# A minibinder's interface with the Synechococcus ribonuclease P protein

The starting design was a 68-residue, three-helix minibinder that laid its first helix across the protein component of ribonuclease P from Synechococcus sp.

Target sequence: MALPRCHRLRQRDRFPALYRGGRKLSTPSLLLRWLPQAEIESVNESRFAIVISLKVHKRAVRRNRLRRRLQAALLRLRDRLRPGFDGLLTVKPGLDLDTSTSQFLQELEDLLTRAEIIHGRQ

Starting binder: GEEEREMNQFMADVYISQMDQMLDEYETPNAAEAAAVKERFIAALEKDPNMSVATQSKYFSMFLALFQ

This is the structural model for those sequences.
Amino acid sequence: MALPRCHRLRQRDRFPALYRGGRKLSTPSLLLRWLPQAEIESVNESRFAIVISLKVHKRAVRRNRLRRRLQAALLRLRDRLRPGFDGLLTVKPGLDLDTSTSQFLQELEDLLTRAEIIHGRQ
Amino acid sequence: GEEEREMNQFMADVYISQMDQMLDEYETPNAAEAAAVKERFIAALEKDPNMSVATQSKYFSMFLALFQ
């Protein structure tokens, strides 16, 4: 259920840029920071990273369960993604640890629609 | 200052999340697999031009605390 490589944000210099200058939107469980991609010579698929801090849960296996659900939800929206954005999704402390893929999908759809990173539903 | 401290905490969360994803590739990692992931993560941090040596040591210590 991992994101395809073309949708993975790996460039380490983008993370400080997203933190300092990214636009922000929230849902109850998620915070999205995003910016247009810095590359000007080509248009790439939108890329995402998921951040889950120790404040959410101290055990990696638990954080990875949440990550897999969020990745699955994001993959459900893949065909609607506009290209050309870098996004960082932070899972908020205090969320329901049993949050399902369906619940994440609802919150992700809301965030990405408001950010104009996905096309509206057809 | 405080802004640097906040950025360092944010980047620590990023690196922990990258480490988590590497561990997830092993499904049920044994001690040797976990150690190998730790070594690869440390090597990647040492090569990061946006990360000071002092900051790397801090995040490395936080990282070790996660894998008791």
């Amino acid at each position: 259920m991992a994101l395809p490589r073309c949708h993975r944000l790996r460039q380490r210099d983008r993370f400080p840029a997203l933190y300092r200058g990214g636009r922000k939107l929230s849902t109850p469980s998620l915070l999205l920071r995003w910016l247009p991609q810095a590359e000007i010579e080509s248009v790439n698929e939108s890329r995402f990273a998921i951040v889950i801090s120790l404040k959410v849960h101290k055990r990696a296996v638990r954080r990875n369960r949440l990550r897999r659900r969020l990745q699955a939800a994001l993959l459900r929206l893949r065909d609607r993604l506009r290209p050309g954005f870098d996004g960082l999704l932070t899972v908020k402390p205090g969320l329901d640890l049993d949050t399902s893929t369906s619940q994440f999908l609802q919150e992700l759809e809301d965030l990405l629609t408001r950010a104009e990173i996905i096309h509206g539903r057809q | 200052g405080e802004e640097e401290r906040e950025m360092n905490q944010f980047m620590a969360d990023v690196y922990i999340s990258q480490m988590d994803q590497m561990l997830d590739e092993y499904e049920t990692p044994n001690a040797a697999e976990a150690a190998a992931v730790k070594e690869r993560f440390i090597a990647a941090l040492e090569k990061d031009p946006n990360m000071s040596v002092a900051t790397q040591s801090k995040y490395f210590s936080m990282f070790l605390a996660l894998f008791q």

At one end of that helix, binder Met7, Phe10, Met11 and Val14 covered a largely hydrophobic patch around target Phe15, Pro16 and Tyr19. Midway, binder Ser17 met the backbone of target Ile52, and farther along, binder Asp20 and Asp24 faced an arginine-rich target helix. All structures and effects on binding described here were computed, not measured. Each trial mutated the running best, initially this design.

## The middle of helix 1 and its flanks

Trial 1 combined Ser17Trp and Asp24Tyr. The serine had hydrogen-bonded to target Ile52 and Arg67, while the aspartate had touched Asn64 and formed a salt bridge with Arg68. The pair was predicted to be neutral and was not kept. In a shifted pose, the tryptophan lay against target Phe15, Ala49, Val51 and Arg67, and the tyrosine hydrogen-bonded to Arg68. New packing may have offset the lost polar bonds.

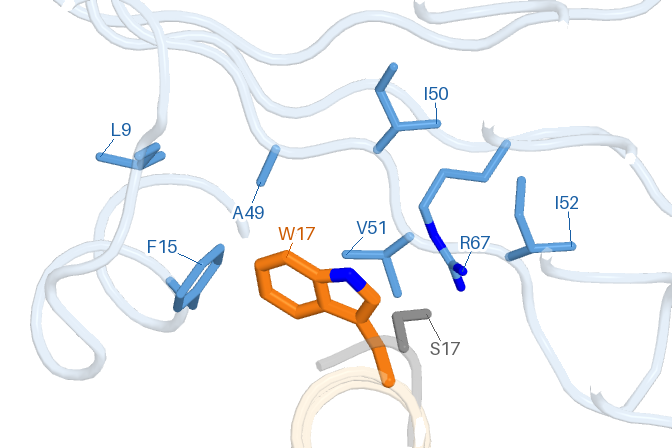
Ser17Trp, with the old side chain gray, the new one orange, and target residues including Phe15, Val51 and Arg67 blue. The close-ups each come from a single predicted structure, whose polar contacts are dashed; the text counts only contacts that most of the models share.

Trial 2 introduced Asp13Phe and Val14Phe, where the old residues had rested on target Ser53 and Phe15, respectively. The variant scored far below the running best. It could not be placed reliably on the target, so no contacts explained the drop.

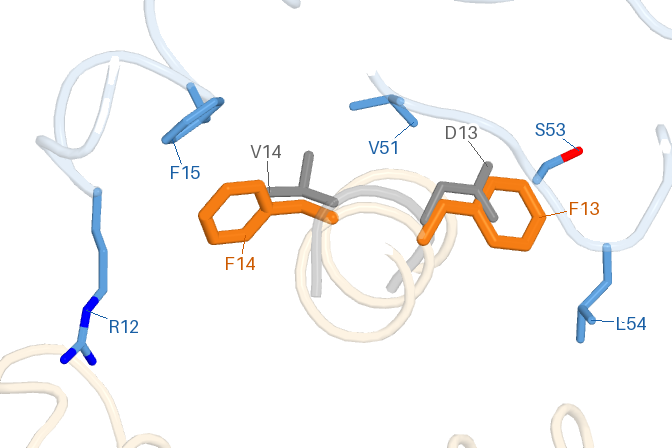
Asp13Phe and Val14Phe near target Phe15, Val51 and Ser53.

In trial 3, Met7Glu replaced a side chain lying against target Pro16, Tyr19 and Arg20. It scored level with the running best and was set aside. The glutamate lost Pro16 but formed a salt bridge with Arg20, plausibly an even trade.

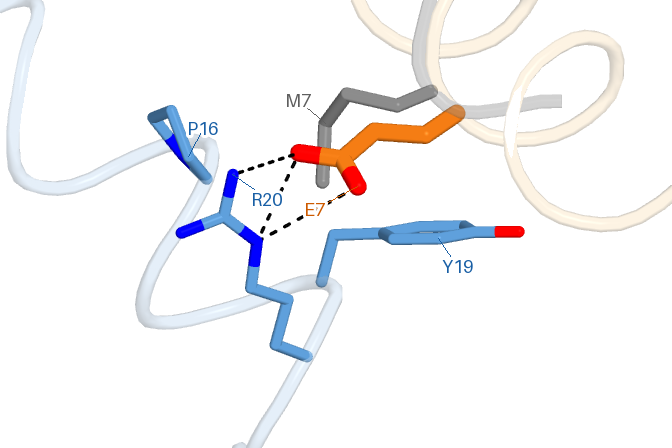
Met7Glu beside target Pro16, Tyr19 and Arg20.

Trial 4 paired Ser17Arg, at the serine bonded to target Ile52 and Arg67, with Leu66Trp, at a helix 3 leucine touching target Leu54. The predicted effect was neutral, and neither was retained. The tryptophan still touched Leu54, while the arginine bonded to the backbone of target Ile50 but sat near Arg67, where repulsion may have cancelled any gain.

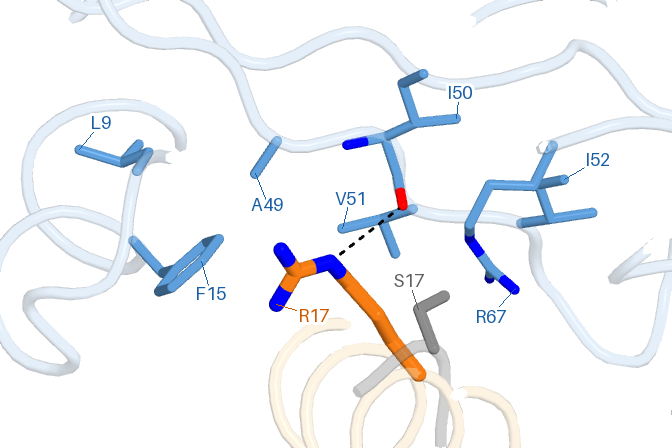
Ser17Arg among target Ile50, Val51 and Arg67.

Trial 5 changed the same serine with Ser17Glu and added Asp20Ile, removing an aspartate that had bridged to target Arg63 and Arg67. The variant underperformed in silico. The binder shifted, the glutamate took over both arginines, and the isoleucine only grazed target Asn64. Relocating the charge apparently could not replace the original arrangement, including the bond to Ile52.

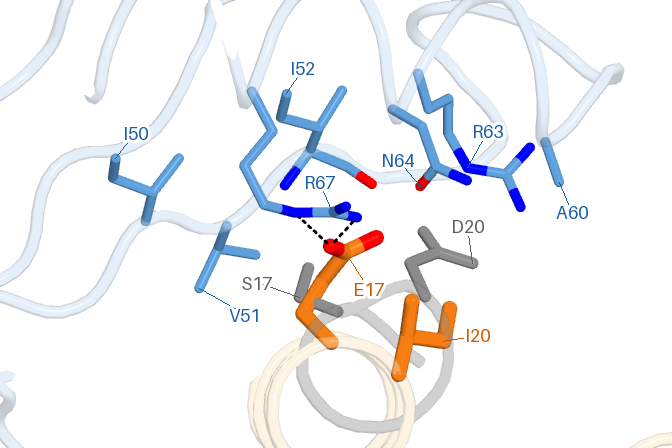
Ser17Glu and Asp20Ile with target Ile52, Arg63, Asn64 and Arg67.

Trial 6 repeated Met7Glu, over target Pro16, Tyr19 and Arg20, alongside Ala65Glu, at a helix 3 site with no lasting target contact. The pair was predicted to be neutral and was left behind. Binder Glu7 again bridged to target Arg20, and binder Glu65 found no steady partner.

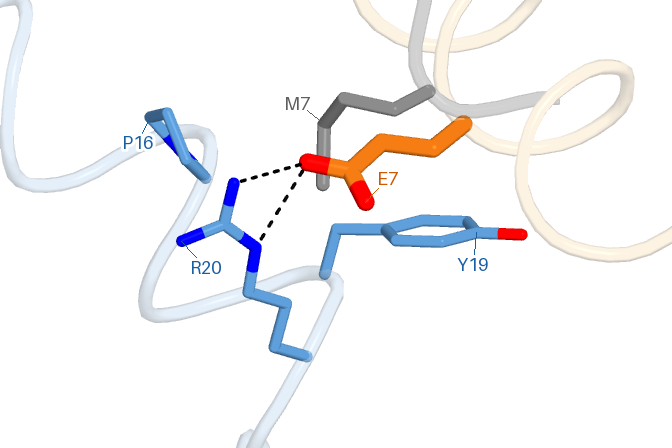
Met7Glu facing target Pro16, Tyr19 and Arg20.

Trial 7 joined Ser17Glu, opposite target Ile52, to Asn50Arg, at a loop residue that had brushed target Arg12 and Asp13. This was predicted to be deleterious, and no dependable pose emerged. Both Glu17 variants had now fallen short, which cast suspicion on the glutamate without isolating it.

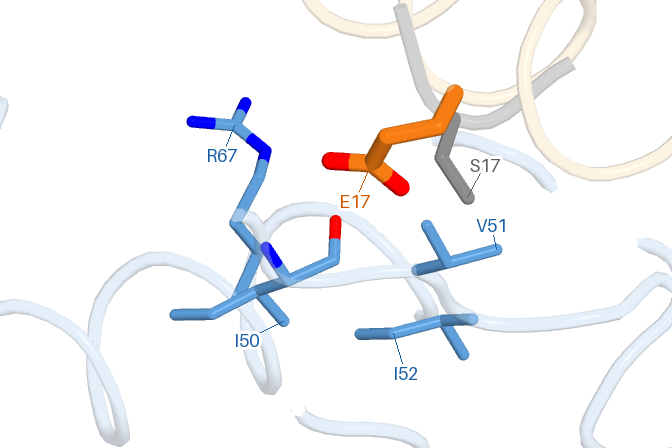
Ser17Glu near target Ile50, Val51, Ile52 and Arg67.

## Around target Leu54 and Arg63, and beyond the contact face

Trial 8 made Ile16Trp, at a helix 1 residue leaning on target Leu54. It outperformed the starting design in silico by a wide margin and became the running best. The tryptophan kept the same partner, while binder Glu6 gained a hydrogen bond to target Tyr19, and binder Ser17 and Gln21 settled against target Val51 and Arg67, respectively. The broad ring may have covered the leucine better or subtly reseated the helix.

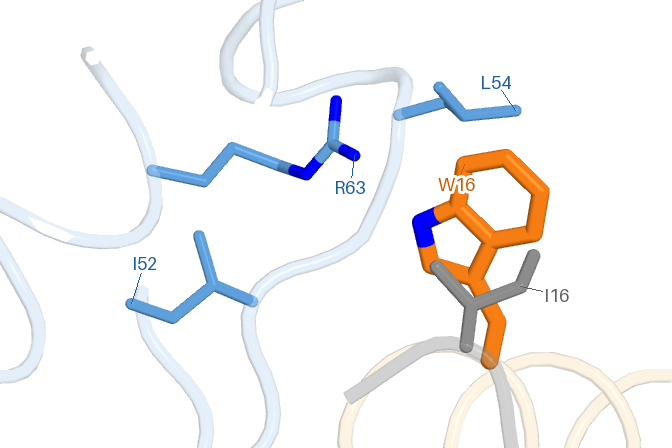
Ile16Trp beside target Ile52, Leu54 and Arg63.

In trial 9, Asp20Trp replaced the salt-bridge partner of target Arg63. It was predicted to destabilize the complex greatly. The ring lay against target Ala60 and Asn64, but that packing probably could not substitute for a negative charge on such a basic surface.

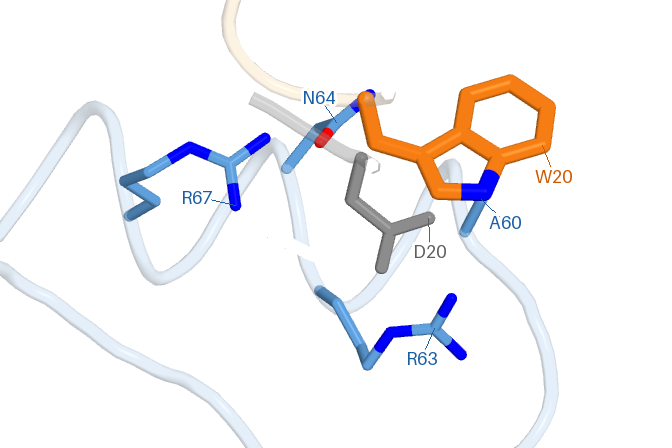
Asp20Trp with target Ala60, Arg63, Asn64 and Arg67.

Trial 10 made Arg5Lys in helix 1 and Ala36Phe in helix 2, at sites without persistent target contacts. The variant scored about the same as the running best and was not adopted. Neither new residue engaged the target, the likely reason for the indifference.

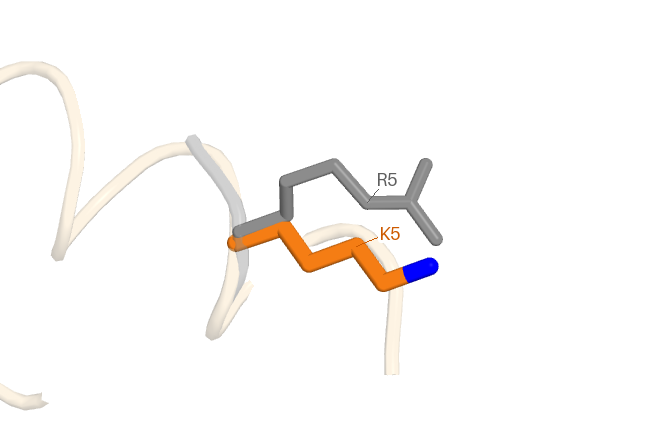
Arg5Lys, with no target residue close enough to draw.

Trial 11 tested Ser17Gln alone. The serine had nestled against target Val51 and hydrogen-bonded to Ile52 and, through its own backbone, Arg67. The mutation was predicted to be strongly deleterious. Glutamine bonded to the backbone of target Ile50 and Ile52, yet other binder residues lost contacts with target Tyr19, Asn64 and Arg8. Its local bonds may have come at the expense of fit along the helix.

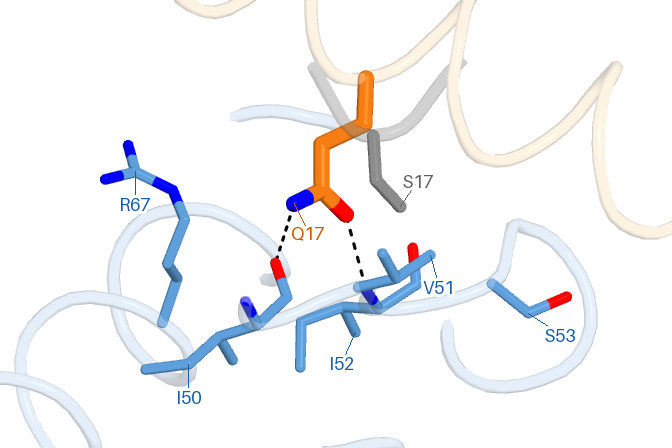
Ser17Gln alongside target Ile50, Val51 and Ile52.

## The target's Arg8 to Phe15 stretch

Trial 12 combined Tyr26Glu, in the loop after helix 1, with Ser61Thr in helix 3. The old residues had hydrogen-bonded to target Arg8 and Arg12, respectively. The pair was predicted to be beneficial and was carried forward. The glutamate formed salt bridges with target Arg8 and Arg10, as binder Glu25 gave up its bridge to Arg8, and the threonine kept the Arg12 bond. Better charge pairing was a plausible cause, though neither mutation was tested alone.

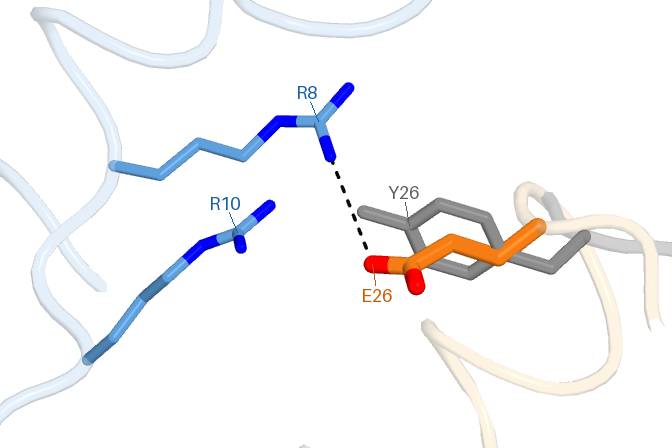
Tyr26Glu near target Arg8 and Arg10.

Trial 13 brought Val14Glu, at the valine resting on target Phe15, and Ser57Tyr, at a helix 3 serine bonded to target Arg12. The variant scored far below the running best and had no trustworthy pose. Burying a charge in the hydrophobic patch could have been costly, as could crowding Arg12.

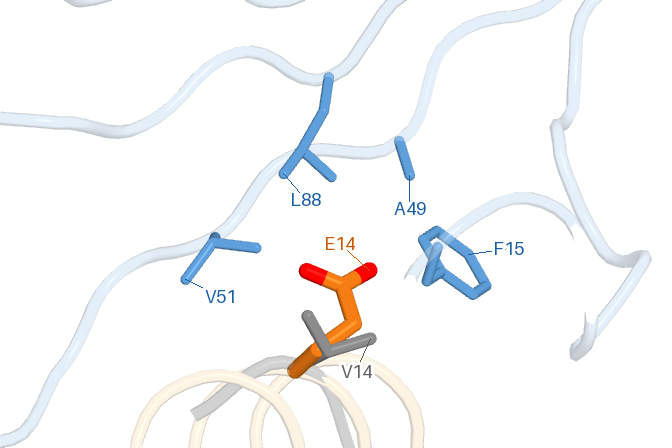
Val14Glu laid onto the earlier design's pose, with target Phe15, Ala49, Val51 and Leu88.

## Along helix 1, from the arginines to the aromatic patch

Trial 14 made Asp20Tyr and Glu25Tyr. The aspartate had paired with target Arg63, and the glutamate had touched Ala2 and bonded to Gln71. The variant underperformed badly in silico. Binder Tyr25 kept both partners, whereas Tyr20 traded the salt bridge for packing against target Ala60 and Asn64. The resemblance to Asp20Trp suggested that lost charge contributed.

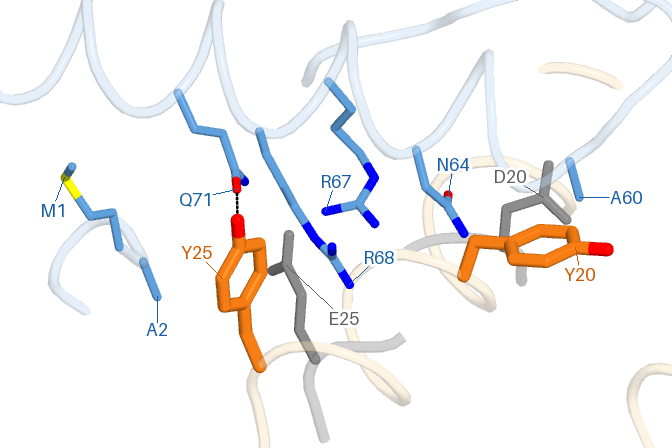
Glu25Tyr and Asp20Tyr with target Ala2, Ala60, Asn64 and Gln71.

Trial 15 coupled Asp13Leu, at a residue skimming target Val51 and Ser53, with Asp24His, at the partner of target Asn64 and Arg68. Together they were predicted to destabilize the complex severely. The leucine packed more closely, but the histidine moved to target Ala60, and binder Glu26 lost its bridge to target Arg8. Lost charge pairs may have outweighed the added packing.

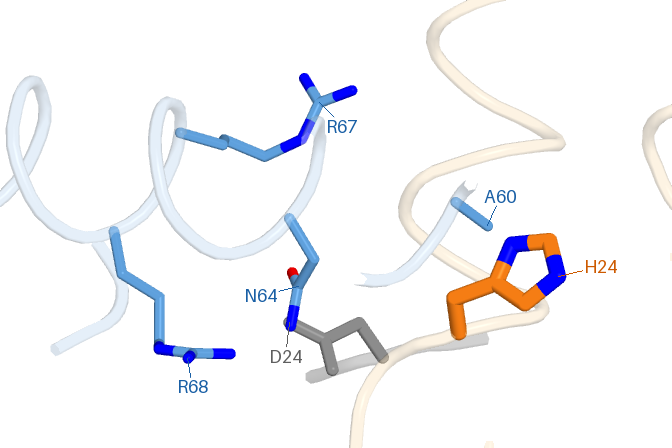
Asp24His among target Ala60, Asn64, Arg67 and Arg68.

In trial 16, Met11Lys replaced a residue covering target Phe15 and Pro16, and Ser17Met replaced the serine bonded to target Ile52. The variant scored far below the running best. The lysine made no steady contact, the new methionine reached target Phe15 and Ala49, and binder Asp20 lost its salt bridge. Either the missing hydrophobic cover or the missing polar bonds could have been responsible.

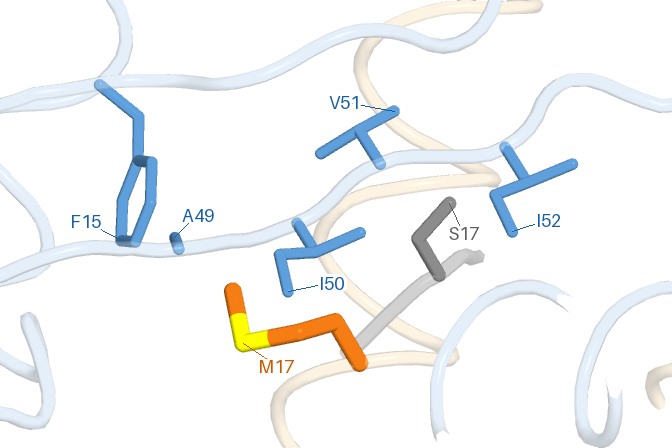
Ser17Met near target Phe15, Ala49 and Ile52.

Trial 17 tested Asp24Leu, at the residue touching target Asn64 and bridging to Arg68. It was predicted to be deleterious. Leucine touched both neighbours but could not pair with the arginine's charge. Since tyrosine had kept a hydrogen bond there in the neutral trial 1, a polar link to Arg68 seemed to matter.

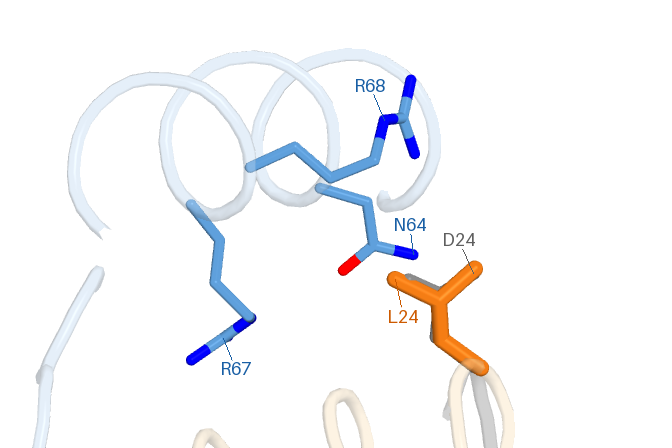
Asp24Leu beside target Asn64, Arg67 and Arg68.

Trial 18 combined Val14Tyr, over target Phe15, with Asp20Trp, at the partner of target Arg63. The pair heavily underperformed in silico. The tyrosine contacted target Phe15 and Val51, and the tryptophan rested on Ala60 without a salt bridge. Asp20Trp had already scored poorly alone, so the tyrosine's effect remained unclear.

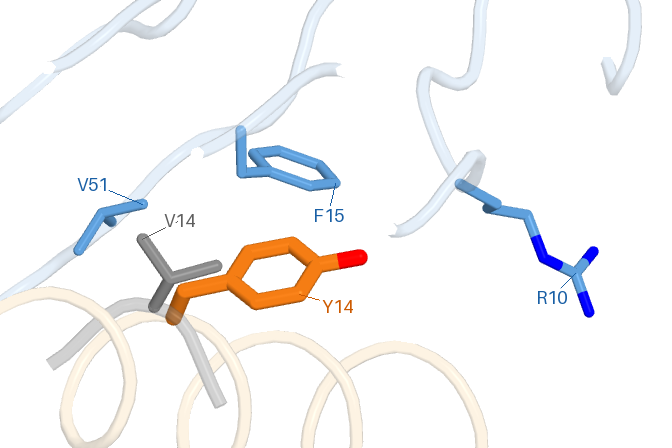
Val14Tyr with target Arg10, Phe15 and Val51.

Trial 19 made Met7Phe, at the methionine spanning target Pro16, Tyr19 and Arg20, and Trp16Ile, restoring the original residue beside target Leu54. The pair was predicted to stabilize the complex and became the running best. The phenylalanine lay against Pro16 and Tyr19, and the isoleucine only brushed target Leu54 and Arg63, while binder Ile42 now reached Leu54. An aromatic ring suits proline and tyrosine surfaces and may have compensated for the lost tryptophan, but the two effects were not separated.

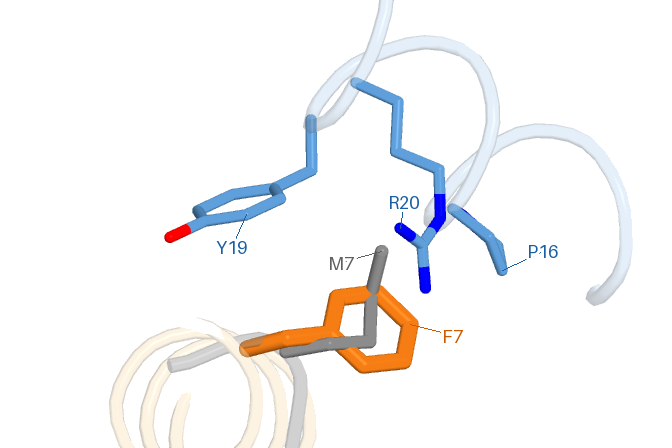
Met7Phe beside target Pro16, Tyr19 and Arg20.

## The whole interface

The overall best design carried Met7Phe, Tyr26Glu and Ser61Thr, with position 16 back to isoleucine. It scored far above the start, and its interface was predicted with confidence.

Final binder: GEEEREFNQFMADVYISQMDQMLDEEETPNAAEAAAVKERFIAALEKDPNMSVATQSKYFTMFLALFQ

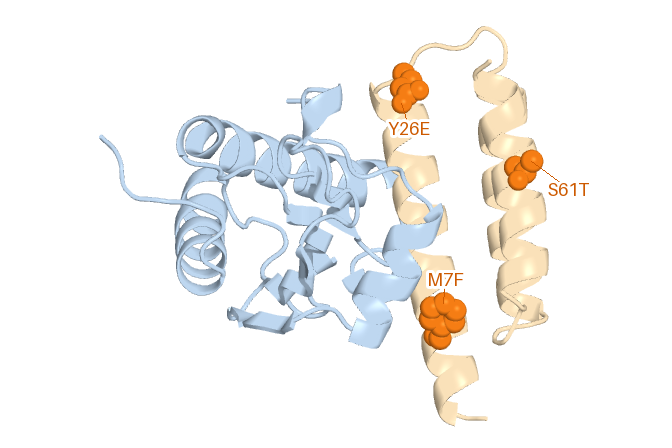
The final complex, with the target pale blue, the binder pale orange, and side chains that differ from the start as orange spheres.

The predictions favored hydrophobic side chains at binder positions 7, 10, 11 and 14, over target Phe15, Pro16 and Tyr19. Position 7 accepted phenylalanine and even glutamate, but variants with a charge at 11 or 14, or an aromatic ring at 14, scored poorly, always alongside another mutation. Tryptophan at 16 was predicted to help, yet was dispensable in the Phe7 design.

Serine was the safest choice at binder position 17, against the backbone of target Ile52. Glutamine and variants containing glutamate or methionine were disfavored, although neutral pairs containing tryptophan or arginine argued against a simple size limit.

Toward the target's arginines, the predictions favored acidic binder residues: Asp20 for Arg63, Asp24 for Arg68, and probably Glu26 for Arg8 and Arg10, with small hydroxyl side chains at 57 and 61 for Arg12. The exchange they most consistently disfavored was giving up the charge of binder Asp20 for hydrophobic or aromatic bulk.